Q: A phenylalanine on one strand of the target, with binder leucines resting against it, marks this site. The target is a bacterial RelE/StbE family toxin from a toxin-antitoxin system, and the binder is an 84-residue minibinder.

Target: MPQIVFTATALRDLERLREFLRSKNPPAAQRAASAIINTIRKLESYPDIGRPIDDNDFSFRELLIDFGDTGYLAMYQYDGGERLTVLCIRHQKEAGY

Starting binder: QNVKAYLFLITLKDGKTVAAAADIADGGEVTVTDTVDNITVTIKRDDDGNDDNVTVTVKENGEDVKDYTVKSKVLPPSFFALPQ

Predicted complex (target, then binder):
């Protein structure tokens, strides 16, 4: 099982996404952060479930994170080694989609 | 004024890797540090308007590293972080 590592950018993204929801609905912000972390933790057992971002470079993948009507995407790097790195996290749709 | 998001994978000759994501303005640069292995990566965009041209500098324990490989990918900017 690979060790999951978050970049500084990924941590900053998680904080930004959490703060966006916290201004509107603090319990939802906590649930969204938990959903993101719990979904990313599945990569410990299934590191290949993310879709390749580039057909020619399978090191970079994106993982769909379901939450509410919309969701998030976690971009990560994994090449079959001992480390899996979460690079950044994005909201799947802008402005509440 | 054109900010782009980049994904990077730097592989050193001994197999150590640094994977990073950074938003970099045209002509700008960012520095990313991997504190586990004390590796610092600086990525600079050229100001010539070519989004694919970046200059990478790698230091390990404060010392310049010459033998490394770089994989990179340009992504659309983050929707929440960018003005429209």
């Amino acid at each position: 099982m690979p060790q999951i590592v978050f970049t500084a950018t990924a941590l900053r993204d998680l904080e930004r996404l959490r703060e966006f929801l916290r201004s509107k609905n603090p319990p939802a912000a906590q649930r969204a952060a938990s959903a993101i972390i719990n979904t990313i933790r599945k990569l410990e057992s299934y590191p290949d479930i993310g879709r390749p971002i580039d057909d020619n470079d399978f090191s970079f993948r994106e993982l769909l994170i379901d939450f509410g009507d919309t969701g998030y995407l976690a971009m990560y790097q994994y090449d079959g080694g001992e480390r899996l790195t979460v690079l950044c996290i994005r909201h799947q749709k802008e402005a509440g989609y | 004024q054109n900010v782009k998001a980049y994904l990077f994978l730097i592989t050193l000759k001994d197999g150590k890797t640094v994977a990073a994501a950074a938003d970099i303005a045209d002509g700008g640069e960012v520095t990313v540090t991997d504190t586990v292995d004390n590796i610092t990566v600086t990525i600079k965009r050229d100001d010539d308007g070519n989004d694919d041209n970046v200059t990478v500098t790698v230091k390990e324990n404060g010392e310049d590293v010459k033998d490394y490989t770089v994989k990179s990918k340009v992504l659309p900017p983050s929707f929440f972080a960018l003005p429209q």

How do they meet?

A: Every structure and binding effect here is predicted by computation, not measured in a laboratory. The binder's strands lie against the target's sheet around that residue, Phe60, and a loop near the binder's end reaches target Arg90 and Glu94. Each step modifies the parent, meaning the best design so far.

Q: What does L7A/L9E do in the binder's first strand?

A: Both leucines touch target Phe60, with Leu7 also meeting target Leu87 and Leu9 target Gln77. The pair ranks better and becomes the parent. The binder repositions, Ala7 keeps the same partners, and Glu9 hydrogen-bonds to target Ser59 and Gln77 while still touching Phe60. Reduced bulk may let the strands settle, but neither substitution can be credited separately.

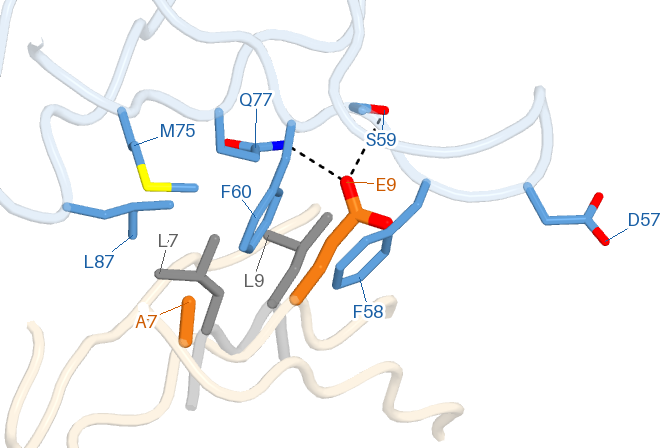
L7A/L9E near target Ser59, Phe60, Gln77 and Leu87, with old side chains gray, new ones orange and target residues blue. Here and below, any dashes link polar atoms that lie close in one sampled model; the description keeps to bonds found in a majority of the models.

Q: What about A20L/A81G/L82A?

A: Ala20, in the binder's second strand, grazes target Thr7 and Leu87, while loop residues Ala81 and Leu82 rest on target Arg16 and Glu19, respectively. Predicted affinity rises, and all three substitutions carry forward. Leu20 remains marginal, Gly81 and Ala82 only brush the target helix, and binder Lys71 gains a salt bridge to target Asp57. A trimmer tail may fit more easily, though its effect is not isolated.

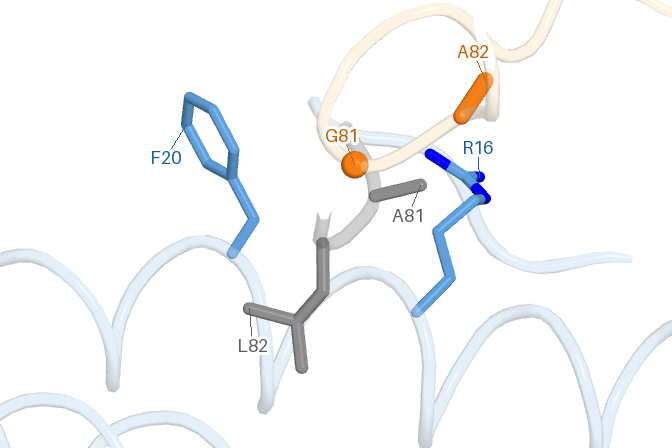
A81G/L82A beside target Arg16 and Phe20, with the old binder overlaid on the new pose.

Q: How does A5Q/F79W fare?

A: Binder Ala5, in the first strand, skims target Arg90, and loop residue Phe79 lies against target Glu94, with a backbone hydrogen bond to it. The variant ranks far worse. Gln5 reaches target Cys88 and hydrogen-bonds to Arg90, but Trp79 leaves Glu94 and the binder moves. The added bulk may displace contacts that matter more than the new ones.

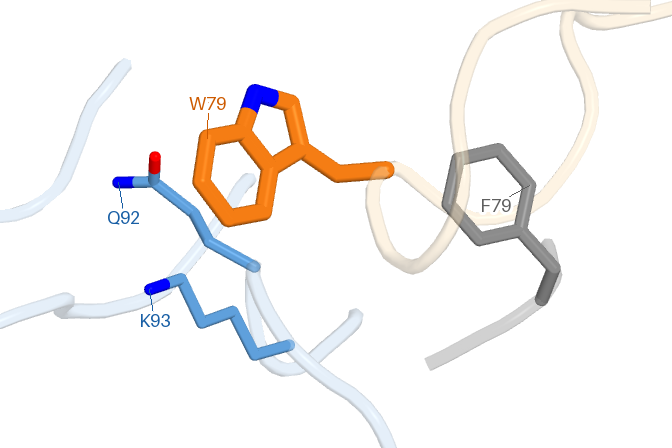
F79W near target Gln92 and Lys93, with the old binder overlaid on the new pose.

Q: And L20N/A21M/K71R?

A: Beside the marginal Leu20, binder Ala21 nestles among target Thr7, Thr9 and Leu87, while Lys71, in the sixth strand, pairs with target Asp57. Predicted affinity falls sharply. The binder docks differently, with Asn20 on target Leu87, Met21 on target Met75 and Cys88, and Arg71 on target Phe58 and the Asp57 backbone. Methionine may not fit where alanine sits, although three substitutions blur the cause.

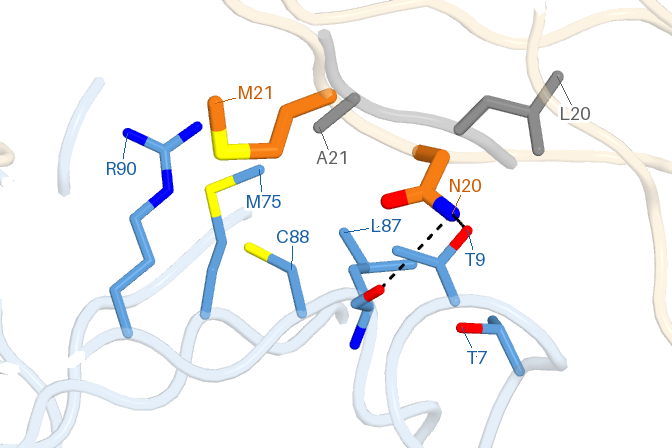
L20N/A21M among target Thr7, Thr9, Met75, Leu87 and Cys88, with the old binder overlaid on the new pose.

Q: What happens with D47F/L75Y/P77N?

A: All three lie in binder loops. Asp47 has no lasting partner, Leu75 rests on target Met75 and Cys88, and Pro77 makes a backbone hydrogen bond with target Arg90. This step ranks far worse, and the binder cannot be placed reliably. Tyrosine may crowd the leucine's site, or losing proline may loosen the loop.

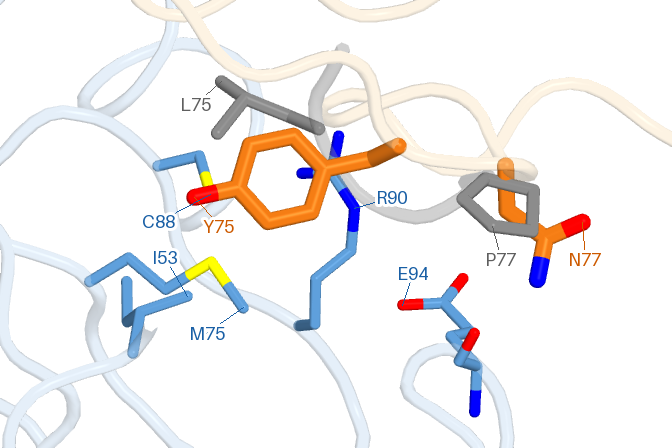
L75Y/P77N overlaid on the parent's pose, near target Met75, Cys88 and Arg90.

Q: What does A21I do alone?

A: It replaces the binder methyl group tucked against target Thr7, Thr9 and Leu87. Predicted affinity is much lower, and no dependable arrangement emerges. The likely reason is space: a side chain that branches next to the backbone is hard to accommodate where two strands approach closely.

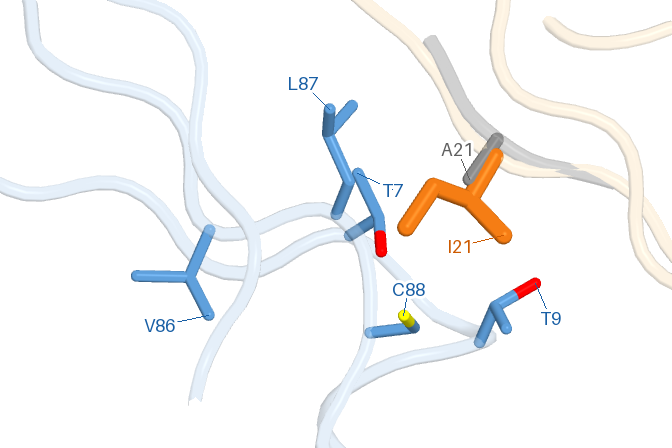
A21I overlaid on the parent's pose, among target Thr7, Thr9 and Leu87.

Q: And E9A?

A: Binder Glu9 hydrogen-bonds to target Ser59 and Gln77 and leans on Phe60. The ranking is essentially unchanged, so the parent keeps Glu9. Ala9 retains only the Phe60 contact, suggesting that those hydrogen bonds add little overall. The first step's gain may therefore owe more to removing leucine bulk than to adding glutamate.

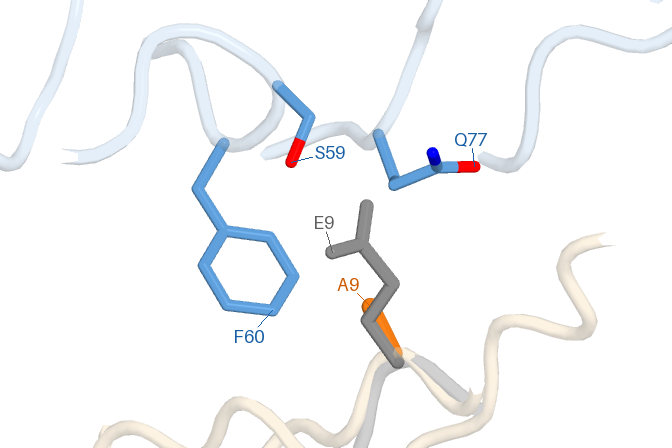
E9A beside target Ser59, Phe60 and Gln77.

Q: How does L20F/A21V compare?

A: Binder Leu20 skims target Thr7 and Leu87, while Ala21 sits snugly against both and against Thr9. The pair ranks worse. Phe20 hardly engages the target, and Val21 keeps Thr9 and Leu87 but loses Thr7. Binder Val36 and Asp37 also release target Arg83. Even valine may be too large here, though phenylalanine could contribute.

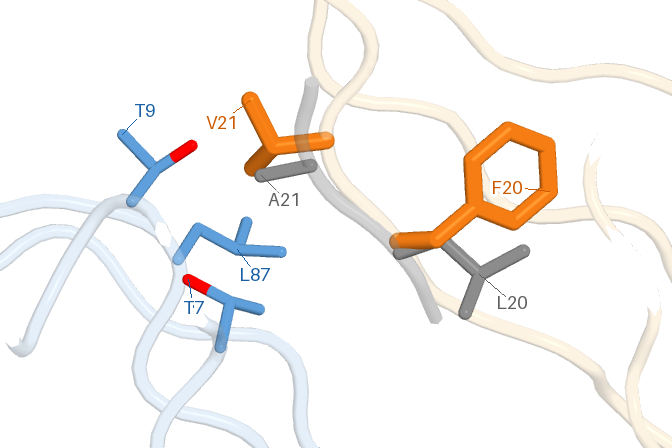
L20F/A21V near target Thr7, Thr9 and Leu87.

Q: What comes of G81D in the tail?

A: Binder Gly81 lightly brushes Arg16 and Phe20 on the target helix. Predicted affinity falls. Asp81 forms a salt bridge with Arg16, but backbone hydrogen bonds from binder Pro77 to target Arg90 and binder Phe80 to Arg16 disappear, as does binder Lys71's salt bridge. Glycine may permit a loop shape worth more than the added charge pair.

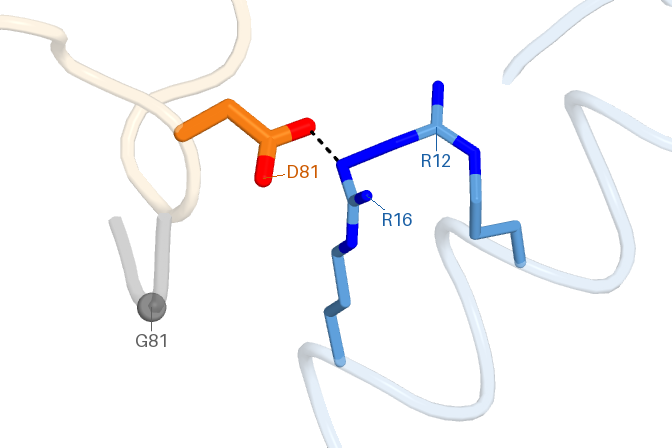
G81D near target Arg12 and Arg16, with the old binder overlaid on the new pose.

Q: What about F79V?

A: Binder Phe79 lies against target Glu94 and shares a backbone hydrogen bond with it. Predicted affinity holds roughly level, and the parent stays. Val79 preserves both interactions, so the aromatic ring seems dispensable as long as the backbone remains in place.

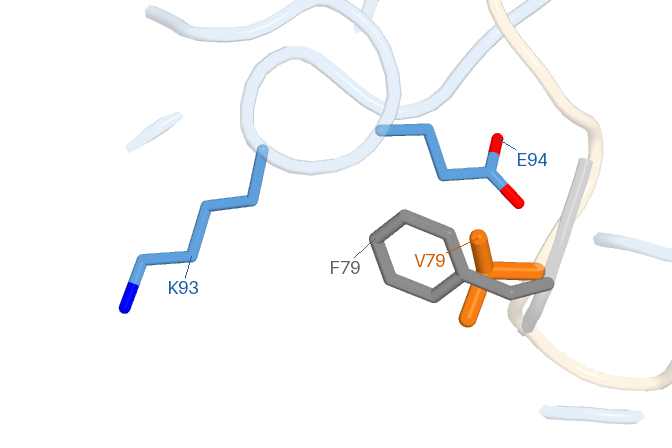
F79V beside target Lys93 and Glu94.

Q: How does F8W/A21N turn out?

A: Phe8, in the binder's first strand, only grazes target Phe60, and Ala21 occupies its niche by target Thr7, Thr9 and Leu87. The result ranks far worse. Trp8 stays peripheral, while Asn21 hydrogen-bonds to Thr7 and the Leu87 backbone. The binder slides, however, and its Leu75 loses target Cys88. The new bonds probably cannot offset crowding at position 21, though Trp8 may share responsibility.

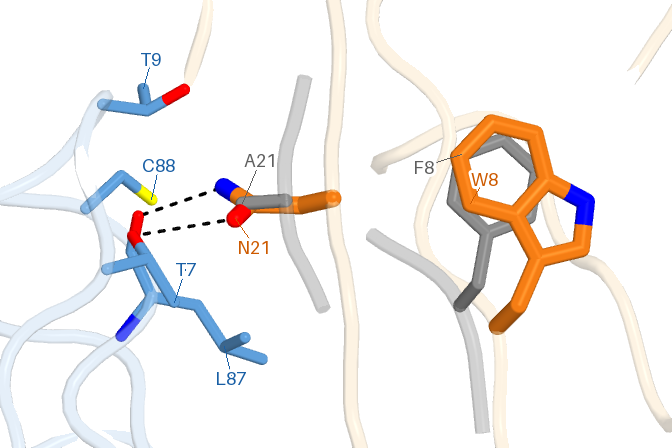
F8W/A21N with target Thr7, Thr9, Leu87 and Cys88.

Q: And A19D/L20M?

A: In the binder's second strand, Ala19 sits against target Gln77 and Thr85, and Leu20 makes only glancing contact. Predicted affinity falls steeply, with no trustworthy placement of the binder. Burying a charge without a positive partner is costly, making Asp19 the likelier cause, but it is not tested alone.

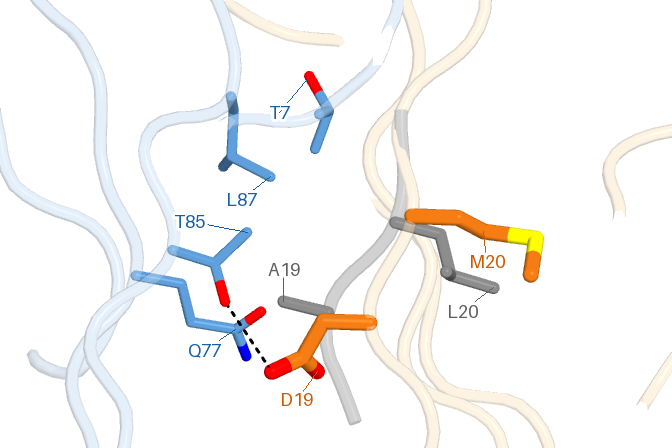
A19D/L20M near target Thr7, Gln77, Thr85 and Leu87.

Q: What does V18W/P77E/F80H do?

A: Binder Val18, in the second strand, skims target Arg83, and Pro77 has its backbone bond to target Arg90. Binder Phe80 lies among target Phe20, His91, Lys93 and Glu94, with backbone hydrogen bonds to Arg16 and Glu94. This variant ranks far worse. The binder moves, and none of the new residues holds on to the target. A smaller, more polar ring at 80 and the loss of proline's stiffness plausibly release the loop.

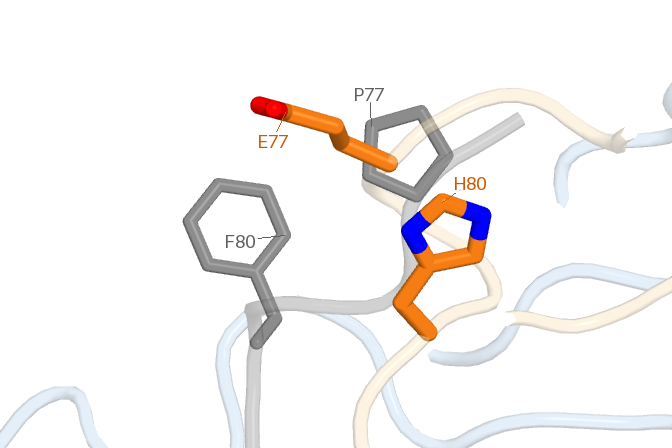
P77E/F80H with the old binder overlaid on the new pose and no target residue near enough to draw.

Q: What about L75F by itself?

A: Binder Leu75 touches the sulfur-containing side chains of target Met75 and Cys88. Predicted affinity is far lower. Phe75 touches the same residues, but neighboring Pro76 no longer rests against target Arg90, and binder Lys71 loses its salt bridge. A rigid ring may nudge the loop, although these contacts do not fully explain so large a loss.

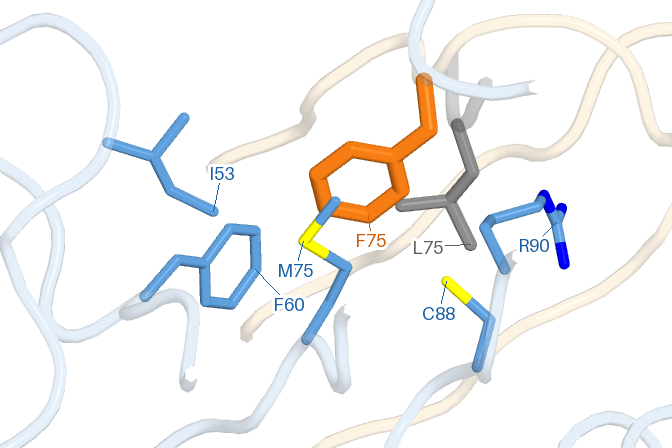
L75F among target Ile53, Phe60, Met75, Cys88 and Arg90.

Q: How does A21V/K71F/S78Y fare?

A: Binder Ala21 meets target Thr7, Thr9 and Leu87, Lys71 pairs with target Asp57, and loop residue Ser78 leans on target Arg90. It ranks far worse and yields no reliable complex. Crowding by Val21 would fit the earlier steps, but either new aromatic residue could add to the cost.

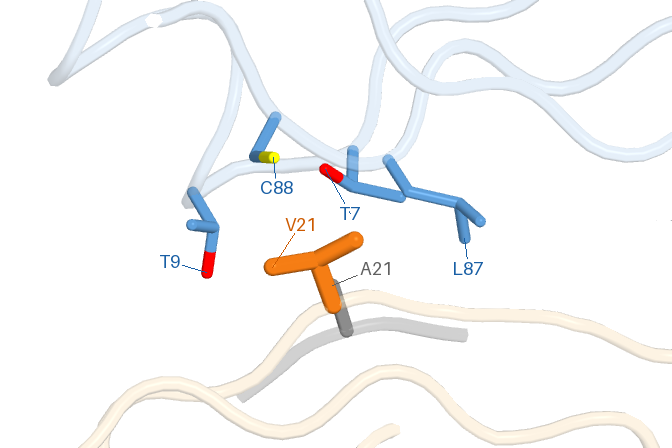
A21V overlaid on the parent's pose, near target Thr7, Thr9, Leu87 and Cys88.

Q: And P76Y/S78Q/G81D, all in one loop?

A: Binder Pro76 fits against target Met75, Arg90 and Ala95, with a backbone hydrogen bond to Arg90. Ser78 also touches that arginine, and Gly81 skims the target helix. Predicted affinity falls a long way. Tyr76 reaches target Glu62, Leu73 and Met75, Gln78 stays on Arg90, and Asp81 finds no stable partner. The backbone bonds lost with G81D alone vanish again, suggesting a distorted loop.

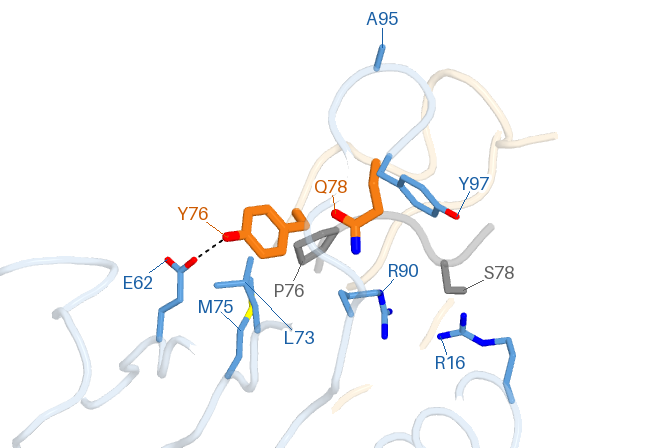
P76Y/S78Q near target Glu62, Leu73, Met75, Arg90 and Ala95.

Q: What happens with K73W?

A: Lys73, in the binder's sixth strand, lies along target Ile53 and Phe60 and forms a salt bridge with Asp54. The substitution ranks far worse, leaving the binder's position uncertain. Lysine offers a slender hydrocarbon chain with a charged tip, and a broad indole probably cannot follow the same path.

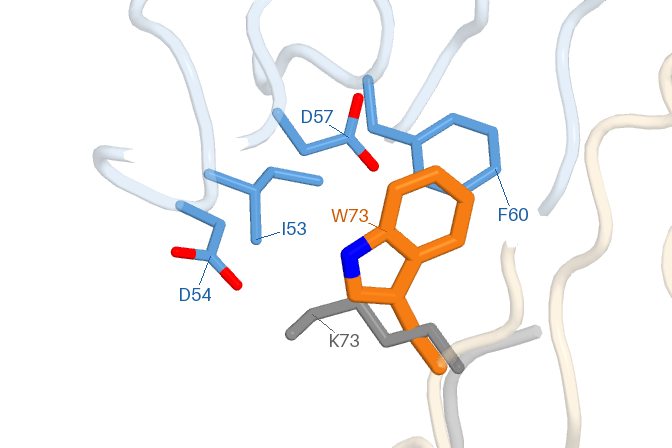
K73W overlaid on the parent's pose, beside target Ile53, Asp54, Asp57 and Phe60.

Q: What about L75R?

A: Binder Leu75 covers the largely nonpolar patch at target Met75 and Cys88. Predicted affinity is much lower, and no convincing docking remains. Arginine would bring a long, charged side chain onto that patch, near target Arg90. Together with L75F, this suggests that both shape and nonpolar character matter.

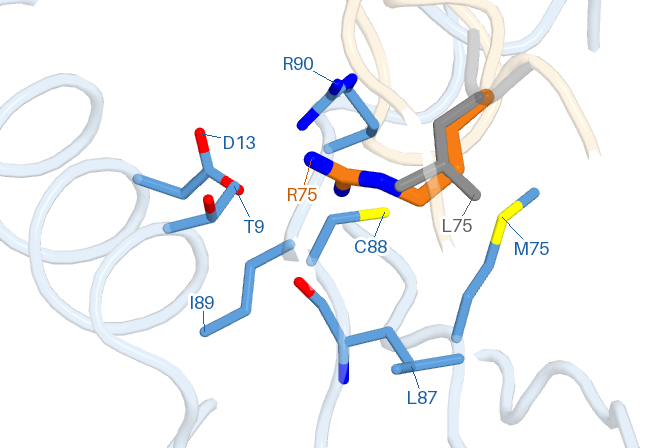
L75R overlaid on the parent's pose, near target Met75, Leu87, Cys88 and Arg90.

Q: And D34W?

A: Asp34, in the binder's third strand, forms a salt bridge with target Arg83. This step ranks better and becomes the parent. Trp34 only brushes Arg83, and binder Ala7 regains a contact with target Phe60 lost in the second step. Meanwhile, binder Val36 leaves Arg83 and Lys73 loses its salt bridge to target Asp54. The gain belongs to this substitution, but the contacts do not explain it.

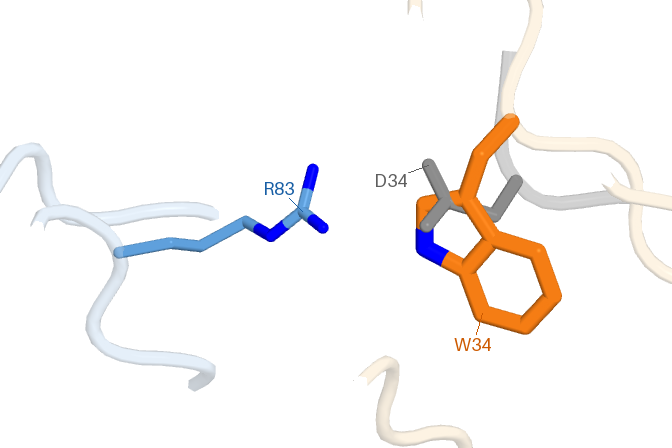
D34W beside target Arg83.

Q: Which design ranks best overall?

A: The one carrying L7A/L9E/A20L/D34W/A81G/L82A. It ranks far better than the start, and its interface is predicted with confidence.

Final binder: QNVKAYAFEITLKDGKTVALAADIADGGEVTVTWTVDNITVTIKRDDDGNDDNVTVTVKENGEDVKDYTVKSKVLPPSFFGAPQ

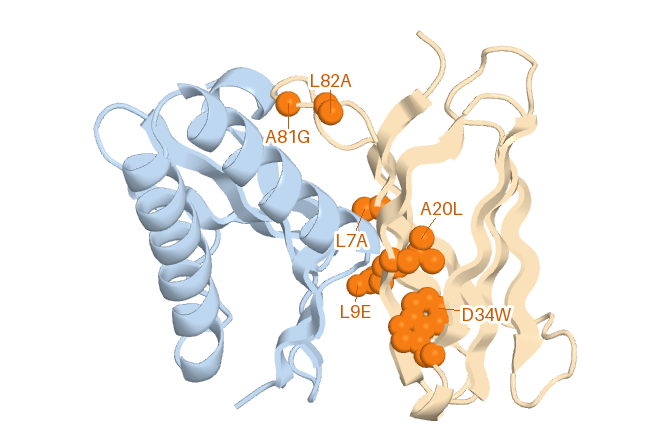
The whole final complex, with the target pale blue, the binder pale orange and side chains that differ from the start as orange spheres.

Q: What does this target want from a binder?

A: The predictions favor small side chains against its sheet: binder Ala7 by target Phe60 and Leu87, Ala19 by target Gln77 and Thr85, and Ala21 by target Thr7, Thr9 and Leu87. The evidence is strongest at position 21, where every variant with a larger residue ranks worse. They also favor a slender lysine at binder position 73, across target Ile53 and Phe60, and leucine at 75, by target Cys88.

In the binder's loop, the favored design keeps Pro76 and Pro77 at target Arg90, Phe80 against target Phe20 and His91, and glycine at 81, though the prolines and Phe80 change only in combinations. There is more freedom elsewhere: binder position 9 tolerates alanine, 79 tolerates valine, and 34 does better with tryptophan than aspartate.

The predictions argue against added bulk at binder positions 21, 73 and 75, arginine at 75, aspartate at 81 and probably at 19, and new polar contacts that come at the expense of the loop's backbone hydrogen bonds.